The target is a bacterial FCP1 homology domain-containing protein.

Target sequence: MIYLLDLNYTLVDKEKDAPRIRPMELQIELETYRQWLIDMLKGKYVILTTARMQKYEIFTLNRIYTKTNWLPNESFFSIFRHLPHIKKEWILKWRIFPKHGNNPEQFFAIESNPQTRAMYAKYGIKSAPAIDDFGNRISI

Starting antibody Fv (heavy chain H:, light chain L:, each numbered sequentially; target residues take no prefix): VH: QVQLVQSGGGLVKPGGSLRLSCAASGFTSDDPYSSWIRQAPGKGLEWVSDIFDYEDDEEYADFVKGRLTISRDNVKNSMYLHMNSLRVEDTAVYYCARWYDESVVWGQGTLVTVSA VL: EIVMTQSPGTLSLSPGETATLSCRASQMVDPVAVAWYQQRRGQAPRLLIYGASKRETDTPDRFRGSGSGTDFILTISRLEPEDFAVYYCQYLSDDTSTFGQGTKLEIK

Predicted complex (target, then binder):
């Protein structure tokens, strides 16, 4: 099973109403990560798939590693400006499928954005948020 | 019905300040990406600024850097354009715009006139 | 920085004809970030085409977007009176958003 892992509001331990911090480097420096989610994903194949722009990739991965001693197996950051689900669909079609094949049964997406989950469903890929509407953690 | 409702335009003298407001209603998802776009009388569309939820810093066209600031209040579902040190060439209709559900929602436009 | 150049500046046609509007990028761009807008006199712009070729839900099927690389085309078949407006292409780059200067489609 290949896990497609969302970054913001999924791996990053942040509420939707939290203040935005700028510049982005300061926000990334101050981020914390859901350790329980990392613990659940240890030993699994994880592809970080994010709408965060690629210029922040190295800084983000270094921060994740410094705080958690963990990294995803692969990461794909976004290279153009658009809606998150459009950017992630581009990553799926042009980065993930060419490398791993397009059989949807091999993927499971951990994704906070309902529009991105609807996008994954178009390709037959099952998905769920890390924390459901009742505050329950995902179990895989 | 999704809607962007703008306010805060008007007439100011050169060097003056205004705050433009863009209030969102009827949207069922968060606002990941919004823009200000302007159009001088009889001219084309010109990008002014973008604001993102988490993906990137705010971005500004070169001609407005240091004078205009975009901000957002997620509690009020509103976006703002803070305009300072206004010039005659800033005279335009200012639109807020938001990508939503594979379309773009536009505000009605707000006229800003900068004249001595 | 990527510049979008539209041609022609003005296109004069009659209802029932076919309009072809061009947008050229200064360097190669991904079609996913290319959009076309219509603006009727006194109105806000509206999205017609996104991803270079996908029609927005309310866009009539007589509007067709195409192109890749540097060259993008908007084709409007069987022109209706309401189609006589100004058309803009847009590219969403990694650090800016760029509009073409517009093409005015006017009634002959």

Every structure and outcome here is a computer prediction, and none comes from an assay.

What does H:p.Glu55Val + H:p.Tyr100Phe do to the starting design?

Prediction: The pair is expected to reduce affinity. In CDR-H2, H:Glu55 forms a salt bridge with Lys87 and a backbone hydrogen bond with Met53. Valine has neither and rests against Asn8 instead. Position H:100 in CDR-H3 only grazes Lys87's neighbourhood, at Leu83, with either ring, so the lost charge is the likelier cause.

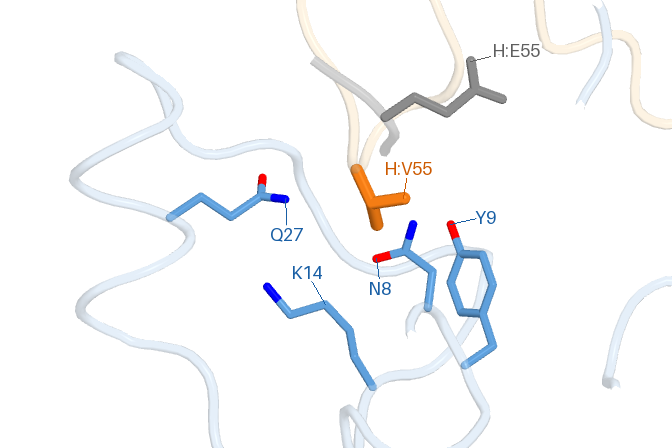
H:p.Glu55Val near target Asn8, Tyr9 and Lys14, with the old binder laid onto the new pose (old side chain gray, new orange, target blue). These views use one predicted model apiece and draw its polar contacts as dashes; some don't hold up in repeat predictions, and the text doesn't count them.

How does H:p.Ser29Lys + H:p.Asp56Asn fare?

Prediction: The predicted effect is negative. H:Lys29 in CDR-H1 leans on Gln115, which serine hardly reaches. H:Asn56 hydrogen-bonds to the backbone of Ala51 and Met53, but gives up aspartate's salt bridge with Lys55 and hydrogen bond with Tyr56. Either mutation could be responsible.

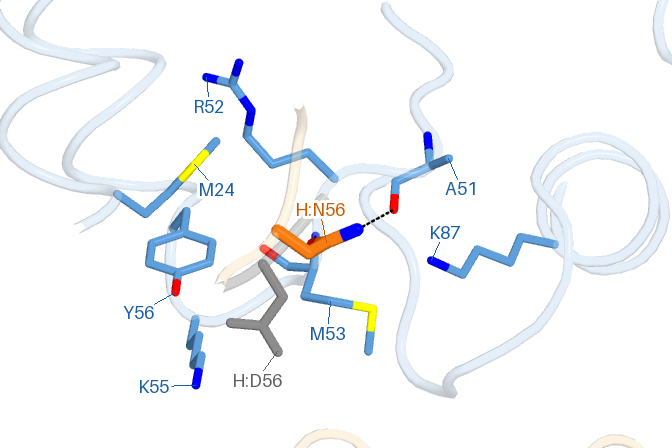
H:p.Asp56Asn among target Ala51, Met53, Lys55 and Tyr56.

What happens with H:p.Trp99Met + L:p.Asp94Glu?

Prediction: Affinity is expected to fall. Methionine keeps the CDR-H3 tryptophan's contacts with His82 and Leu83, while L:Glu94 in CDR-L3 keeps a backbone hydrogen bond to Arg81 and adds contact with Met53. H:Glu59 loses its packing against Arg81, but the contacts offer no clear explanation.

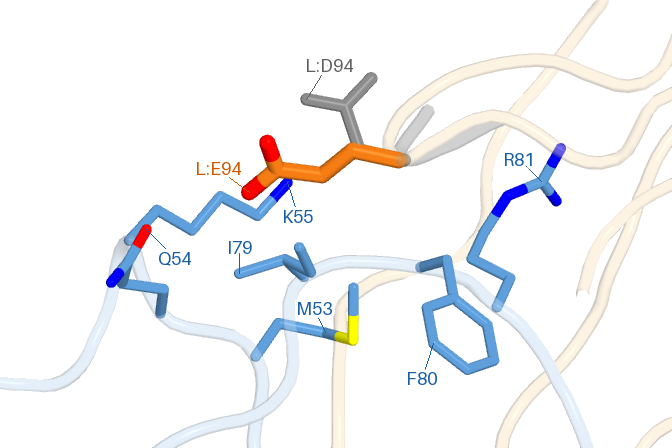
L:p.Asp94Glu beside target Met53 and Arg81.

Where does H:p.Asp57Gly + L:p.Leu92Thr leave the binder?

Prediction: This design is expected to reduce affinity. H:Asp57 pairs with Arg22 and hydrogen-bonds to the Met24 backbone, whereas glycine has no side chain to do either. Nearby CDR-H2 backbone bonds also disappear, perhaps because glycine loosens the loop. L:Thr92 retains leucine's contact with Arg81 but loses His82, so both mutations remove something.

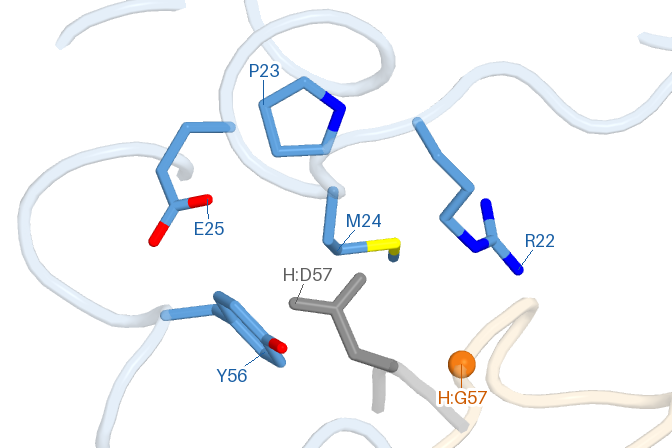
H:p.Asp57Gly next to target Arg22, Pro23 and Met24.

What is the effect of H:p.Tyr54Lys alone?

Prediction: The modelled effect on affinity is negative. The CDR-H2 tyrosine lies against Asn8 and Tyr9, and lysine keeps only Tyr9. A broad ring probably fills this spot better than a flexible chain, and a positive charge may be unwelcome near the target's lysines and arginines.

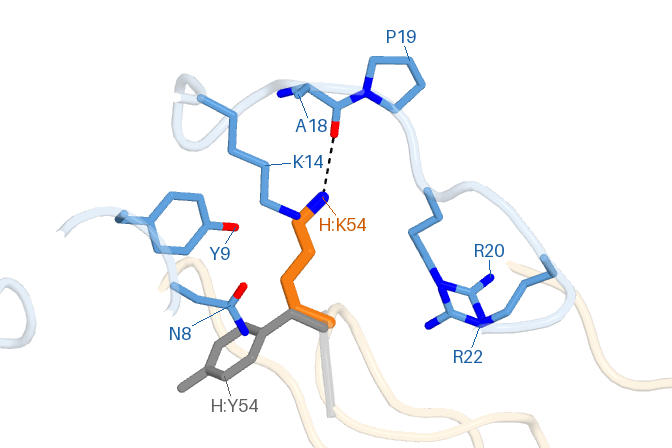
H:p.Tyr54Lys near target Asn8, Tyr9, Lys14 and Arg20.

How about H:p.Glu55Asp + H:p.Trp99Leu?

Prediction: Together they are expected to reduce affinity. H:Asp55 preserves glutamate's contacts, including the Lys87 salt bridge, and H:Leu99 still meets His82 and Leu83. The contacts do not explain the drop, though both replacements are smaller and might fit less snugly.

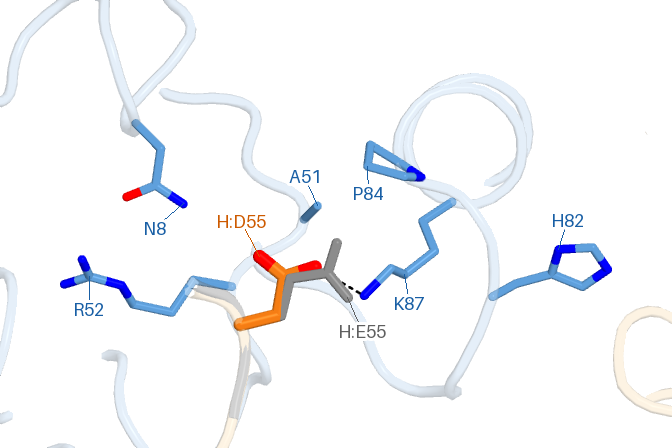
H:p.Glu55Asp with target Ala51, Arg52 and Lys87.

What does H:p.Glu58Leu change?

Prediction: Lower affinity is predicted. H:Glu58 in CDR-H2 forms salt bridges with Arg20 and Arg22, while leucine merely lies along Arg22. H:Asp57 picks up a bridge to Arg20, apparently without making up the loss. As a lone mutation, this suggests that the arginines favor an acidic partner at H:58.

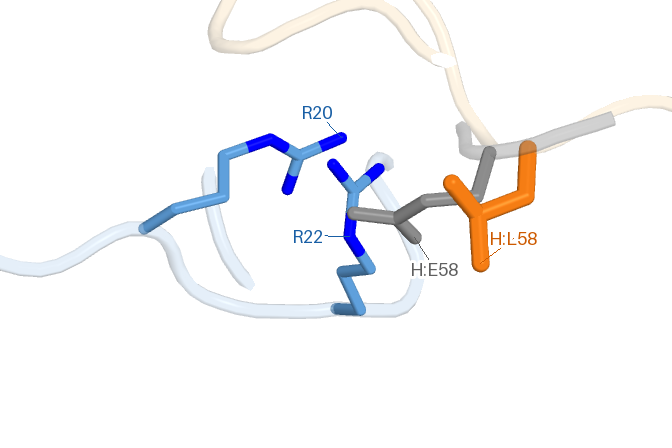
H:p.Glu58Leu facing target Arg20 and Arg22.

What comes of H:p.Asp57Glu?

Prediction: The mutation is expected to enhance affinity, and this design becomes the running best. The longer side chain leaves the Arg22 salt bridge and the nearby like charge of Glu25, settling against Met53 and Tyr56 with a hydrogen bond to the Met53 backbone. The pose shifts too: H:Tyr54 now hydrogen-bonds to Asp6 and the Asn8 backbone, and H:Trp47 meets Arg81. Some CDR-H2 backbone bonds are lost, so the gain probably reflects a better overall fit.

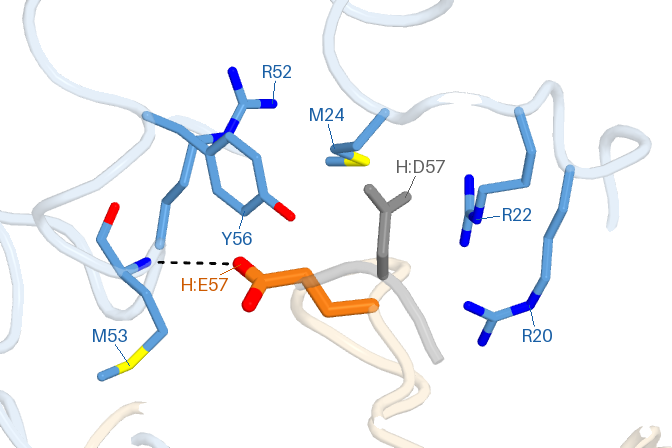
H:p.Asp57Glu among target Arg22, Met53 and Tyr56, with the old binder laid onto the new pose.

With H:Glu57 carried forward, what does H:p.Asp53Ser + H:p.Glu58Val do?

Prediction: The predicted effect is strongly negative. In the running best, H:Asp53 pairs with Lys16, and H:Glu58 with Arg20 and Arg22. The variant cannot be placed reliably on the target, so its contacts are unknown. Stripping both acids from a loop facing basic residues is a plausible cause, consistent with the earlier leucine at H:58.

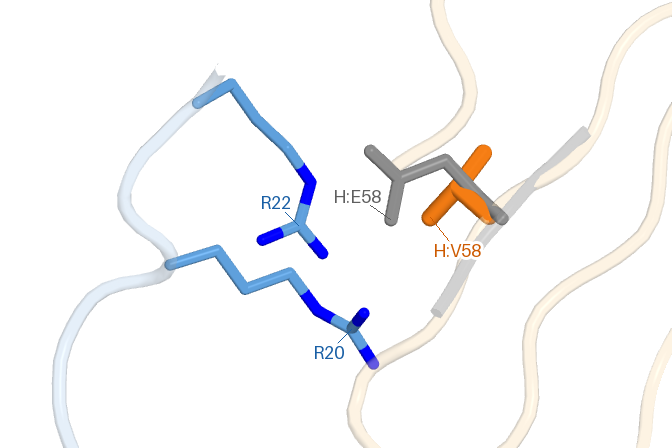
H:p.Glu58Val near target Arg20 and Arg22, with the variant laid onto the earlier design's pose.

How does H:p.Pro32Ser + H:p.Trp99Ser compare?

Prediction: It is expected to reduce affinity. H:Pro32 in CDR-H1 sits against Leu83, which serine only brushes. H:Ser99 keeps Leu83 but loses tryptophan's contact with His82, and H:Asp56 loses its Arg20 salt bridge. Shrinking both side chains may leave this patch poorly covered.

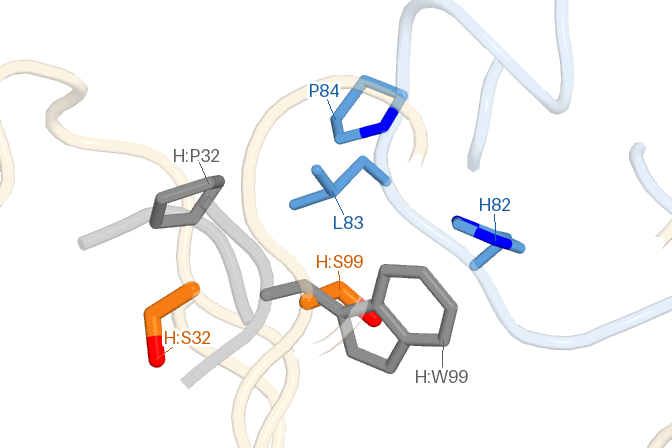
H:p.Trp99Ser and H:p.Pro32Ser beside target His82, Leu83 and Pro84.

And H:p.Pro32Ser + H:p.Asp56Asn?

Prediction: This combination is expected to enhance affinity and takes over as the running best. H:Ser32 again has little contact with Leu83. H:Asn56 surrenders aspartate's salt bridges with Lys14, Arg20 and Arg22, yet hydrogen-bonds to Arg22 and Gln27. New packing joins H:Phe52 to Met53, H:Glu57 to Met24 and L:Val32 to Ile79.

A neutral amide may ease charge crowding in this very acidic loop, but neither mutation is tested alone. Each appeared earlier in a design with lower predicted affinity, so the accompanying mutation or the pose probably matters.

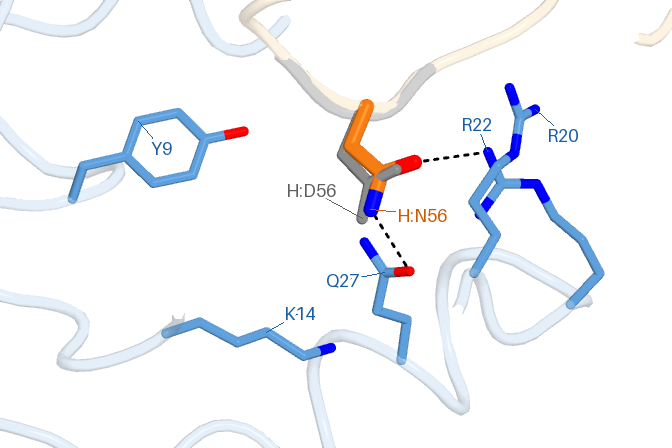
H:p.Asp56Asn among target Lys14, Arg20, Arg22 and Gln27.

On top of H:Ser32, H:Asn56 and H:Glu57, what does H:p.Glu57Asp + L:p.Ser97Asp bring?

Prediction: A large loss of affinity is predicted. H:Asp57 returns to Arg22 and Met24, abandoning Arg52, Met53 and Tyr56, and H:Tyr54 loses its bonds to Asp6 and Asn8. Position L:97 in CDR-L3 stays at the fringe of Arg81. Undoing the glutamate's reach is the likelier cause, although the added light-chain charge may contribute.

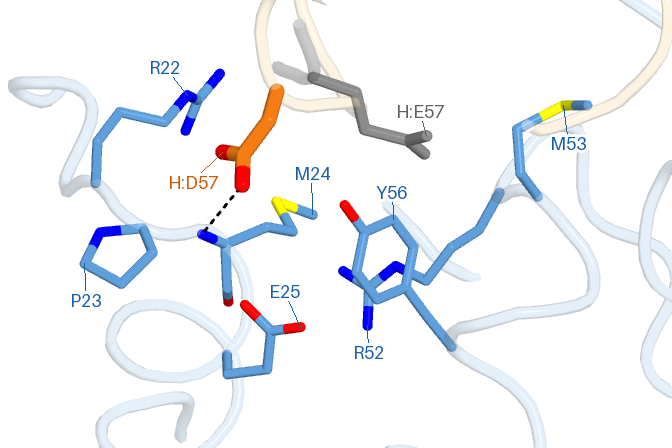
H:p.Glu57Asp with target Arg22, Met24, Met53 and Tyr56.

What follows from L:p.Thr96Gly?

Prediction: The computed effect on affinity is negative. Neither residue has much contact with Arg81, and the changes lie elsewhere. L:Asp30 and L:Val32 lose Ile79 and H:Phe52 loses Met53, while L:Asp30 gains Trp90 and H:Glu59 bridges to Arg81. Threonine may help by holding CDR-L3 in shape.

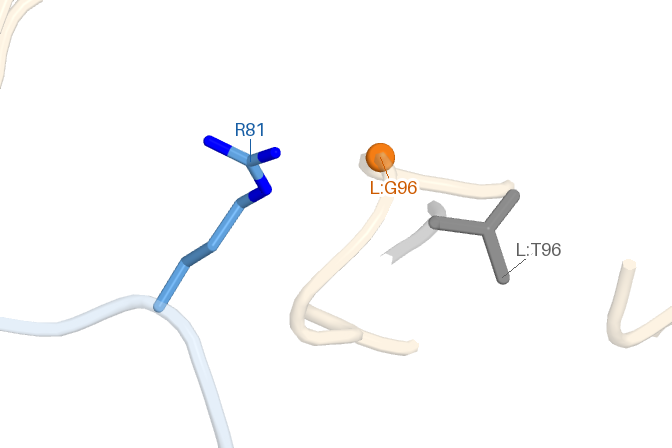
L:p.Thr96Gly near target Arg81.

What does H:p.Glu59Asp do?

Prediction: It is expected to enhance affinity, giving a new running best. At the end of CDR-H2, glutamate pairs with Lys55 and simply rests against Arg81, whereas aspartate forms salt bridges with both. The shorter chain seems to place its charge better between them. L:Asp94 gains contact with Gln54 and L:Ser97 with Arg81, though H:Trp47 and L:Asp95 lose their hold on that arginine.

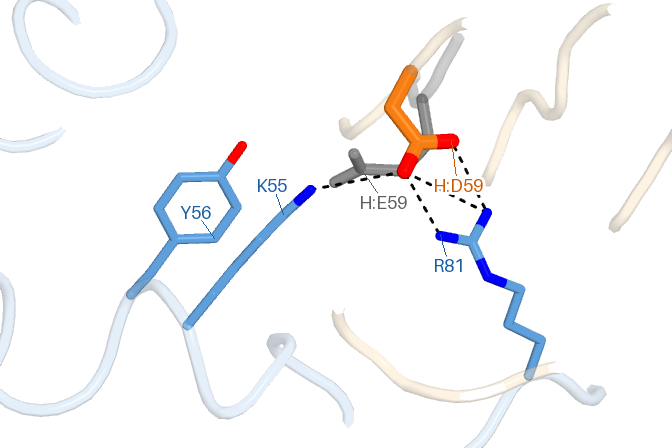
H:p.Glu59Asp with target Lys55, Tyr56 and Arg81.

With H:Asp59 also in place, how does L:p.Asp30Glu fare?

Prediction: Affinity is expected to stay about the same, so the running best stands. The CDR-L1 glutamate keeps aspartate's contact with Ile79 and adds a salt bridge to Arg95. That bridge may be too exposed to water to contribute much.

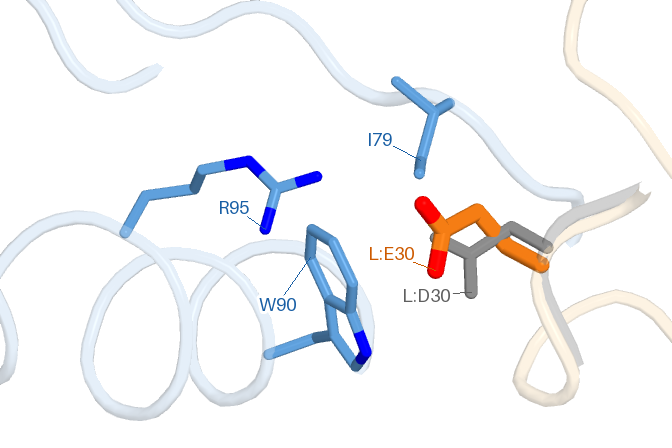
L:p.Asp30Glu near target Ile79, Trp90 and Arg95.

The best design overall carries H:p.Pro32Ser + H:p.Asp56Asn + H:p.Asp57Glu + H:p.Glu59Asp, with the light chain unchanged. Its interface is modelled with confidence, and its predicted affinity is far better than that of the starting design.

Final sequence: VH: QVQLVQSGGGLVKPGGSLRLSCAASGFTSDDSYSSWIRQAPGKGLEWVSDIFDYENEEDYADFVKGRLTISRDNVKNSMYLHMNSLRVEDTAVYYCARWYDESVVWGQGTLVTVSA VL: EIVMTQSPGTLSLSPGETATLSCRASQMVDPVAVAWYQQRRGQAPRLLIYGASKRETDTPDRFRGSGSGTDFILTISRLEPEDFAVYYCQYLSDDTSTFGQGTKLEIK

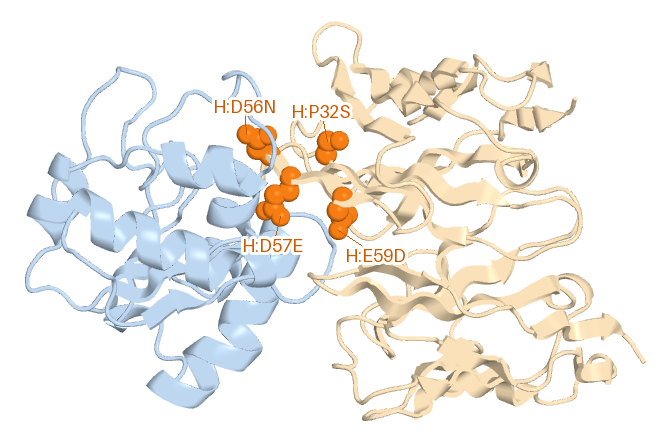
The whole final complex, with the target pale blue, the binder pale orange and the side chains that differ from the start as orange spheres.

For this target, the predictions favor an acidic CDR-H2 with each charge carefully placed. H:Asp53 meets Arg20, H:Glu58 meets Arg20 and Arg22, H:Glu55 meets Lys87, and H:Asp50 and H:Asp59 meet Arg81, the latter also reaching Lys55. Length matters alongside charge: the longer glutamate is favored at H:57, where it reaches Met53 and Tyr56, and the shorter aspartate at H:59. A neutral asparagine is accommodated at H:56, at least together with H:Ser32.

Around these charges, the predictions favor aromatic side chains. H:Tyr54 lies against Tyr9 and hydrogen-bonds to Asp6 and Ser112. H:Trp99 covers His82 and Leu83, and every design replacing it fares worse, though always with a second mutation. On the light chain, L:Val32 supplies a nonpolar contact for Ile79, Phe80 and Trp90, while the CDR-L3 backbone holds Arg81.

The predictions argue against nonpolar replacements for H:Glu58 and probably H:Glu55, lysine at H:54, and glycine at L:96 and probably H:57. They also discourage collecting salt bridges for their own sake, since the extra one at L:30 brings no clear gain and the favored residue at H:57 gives one up.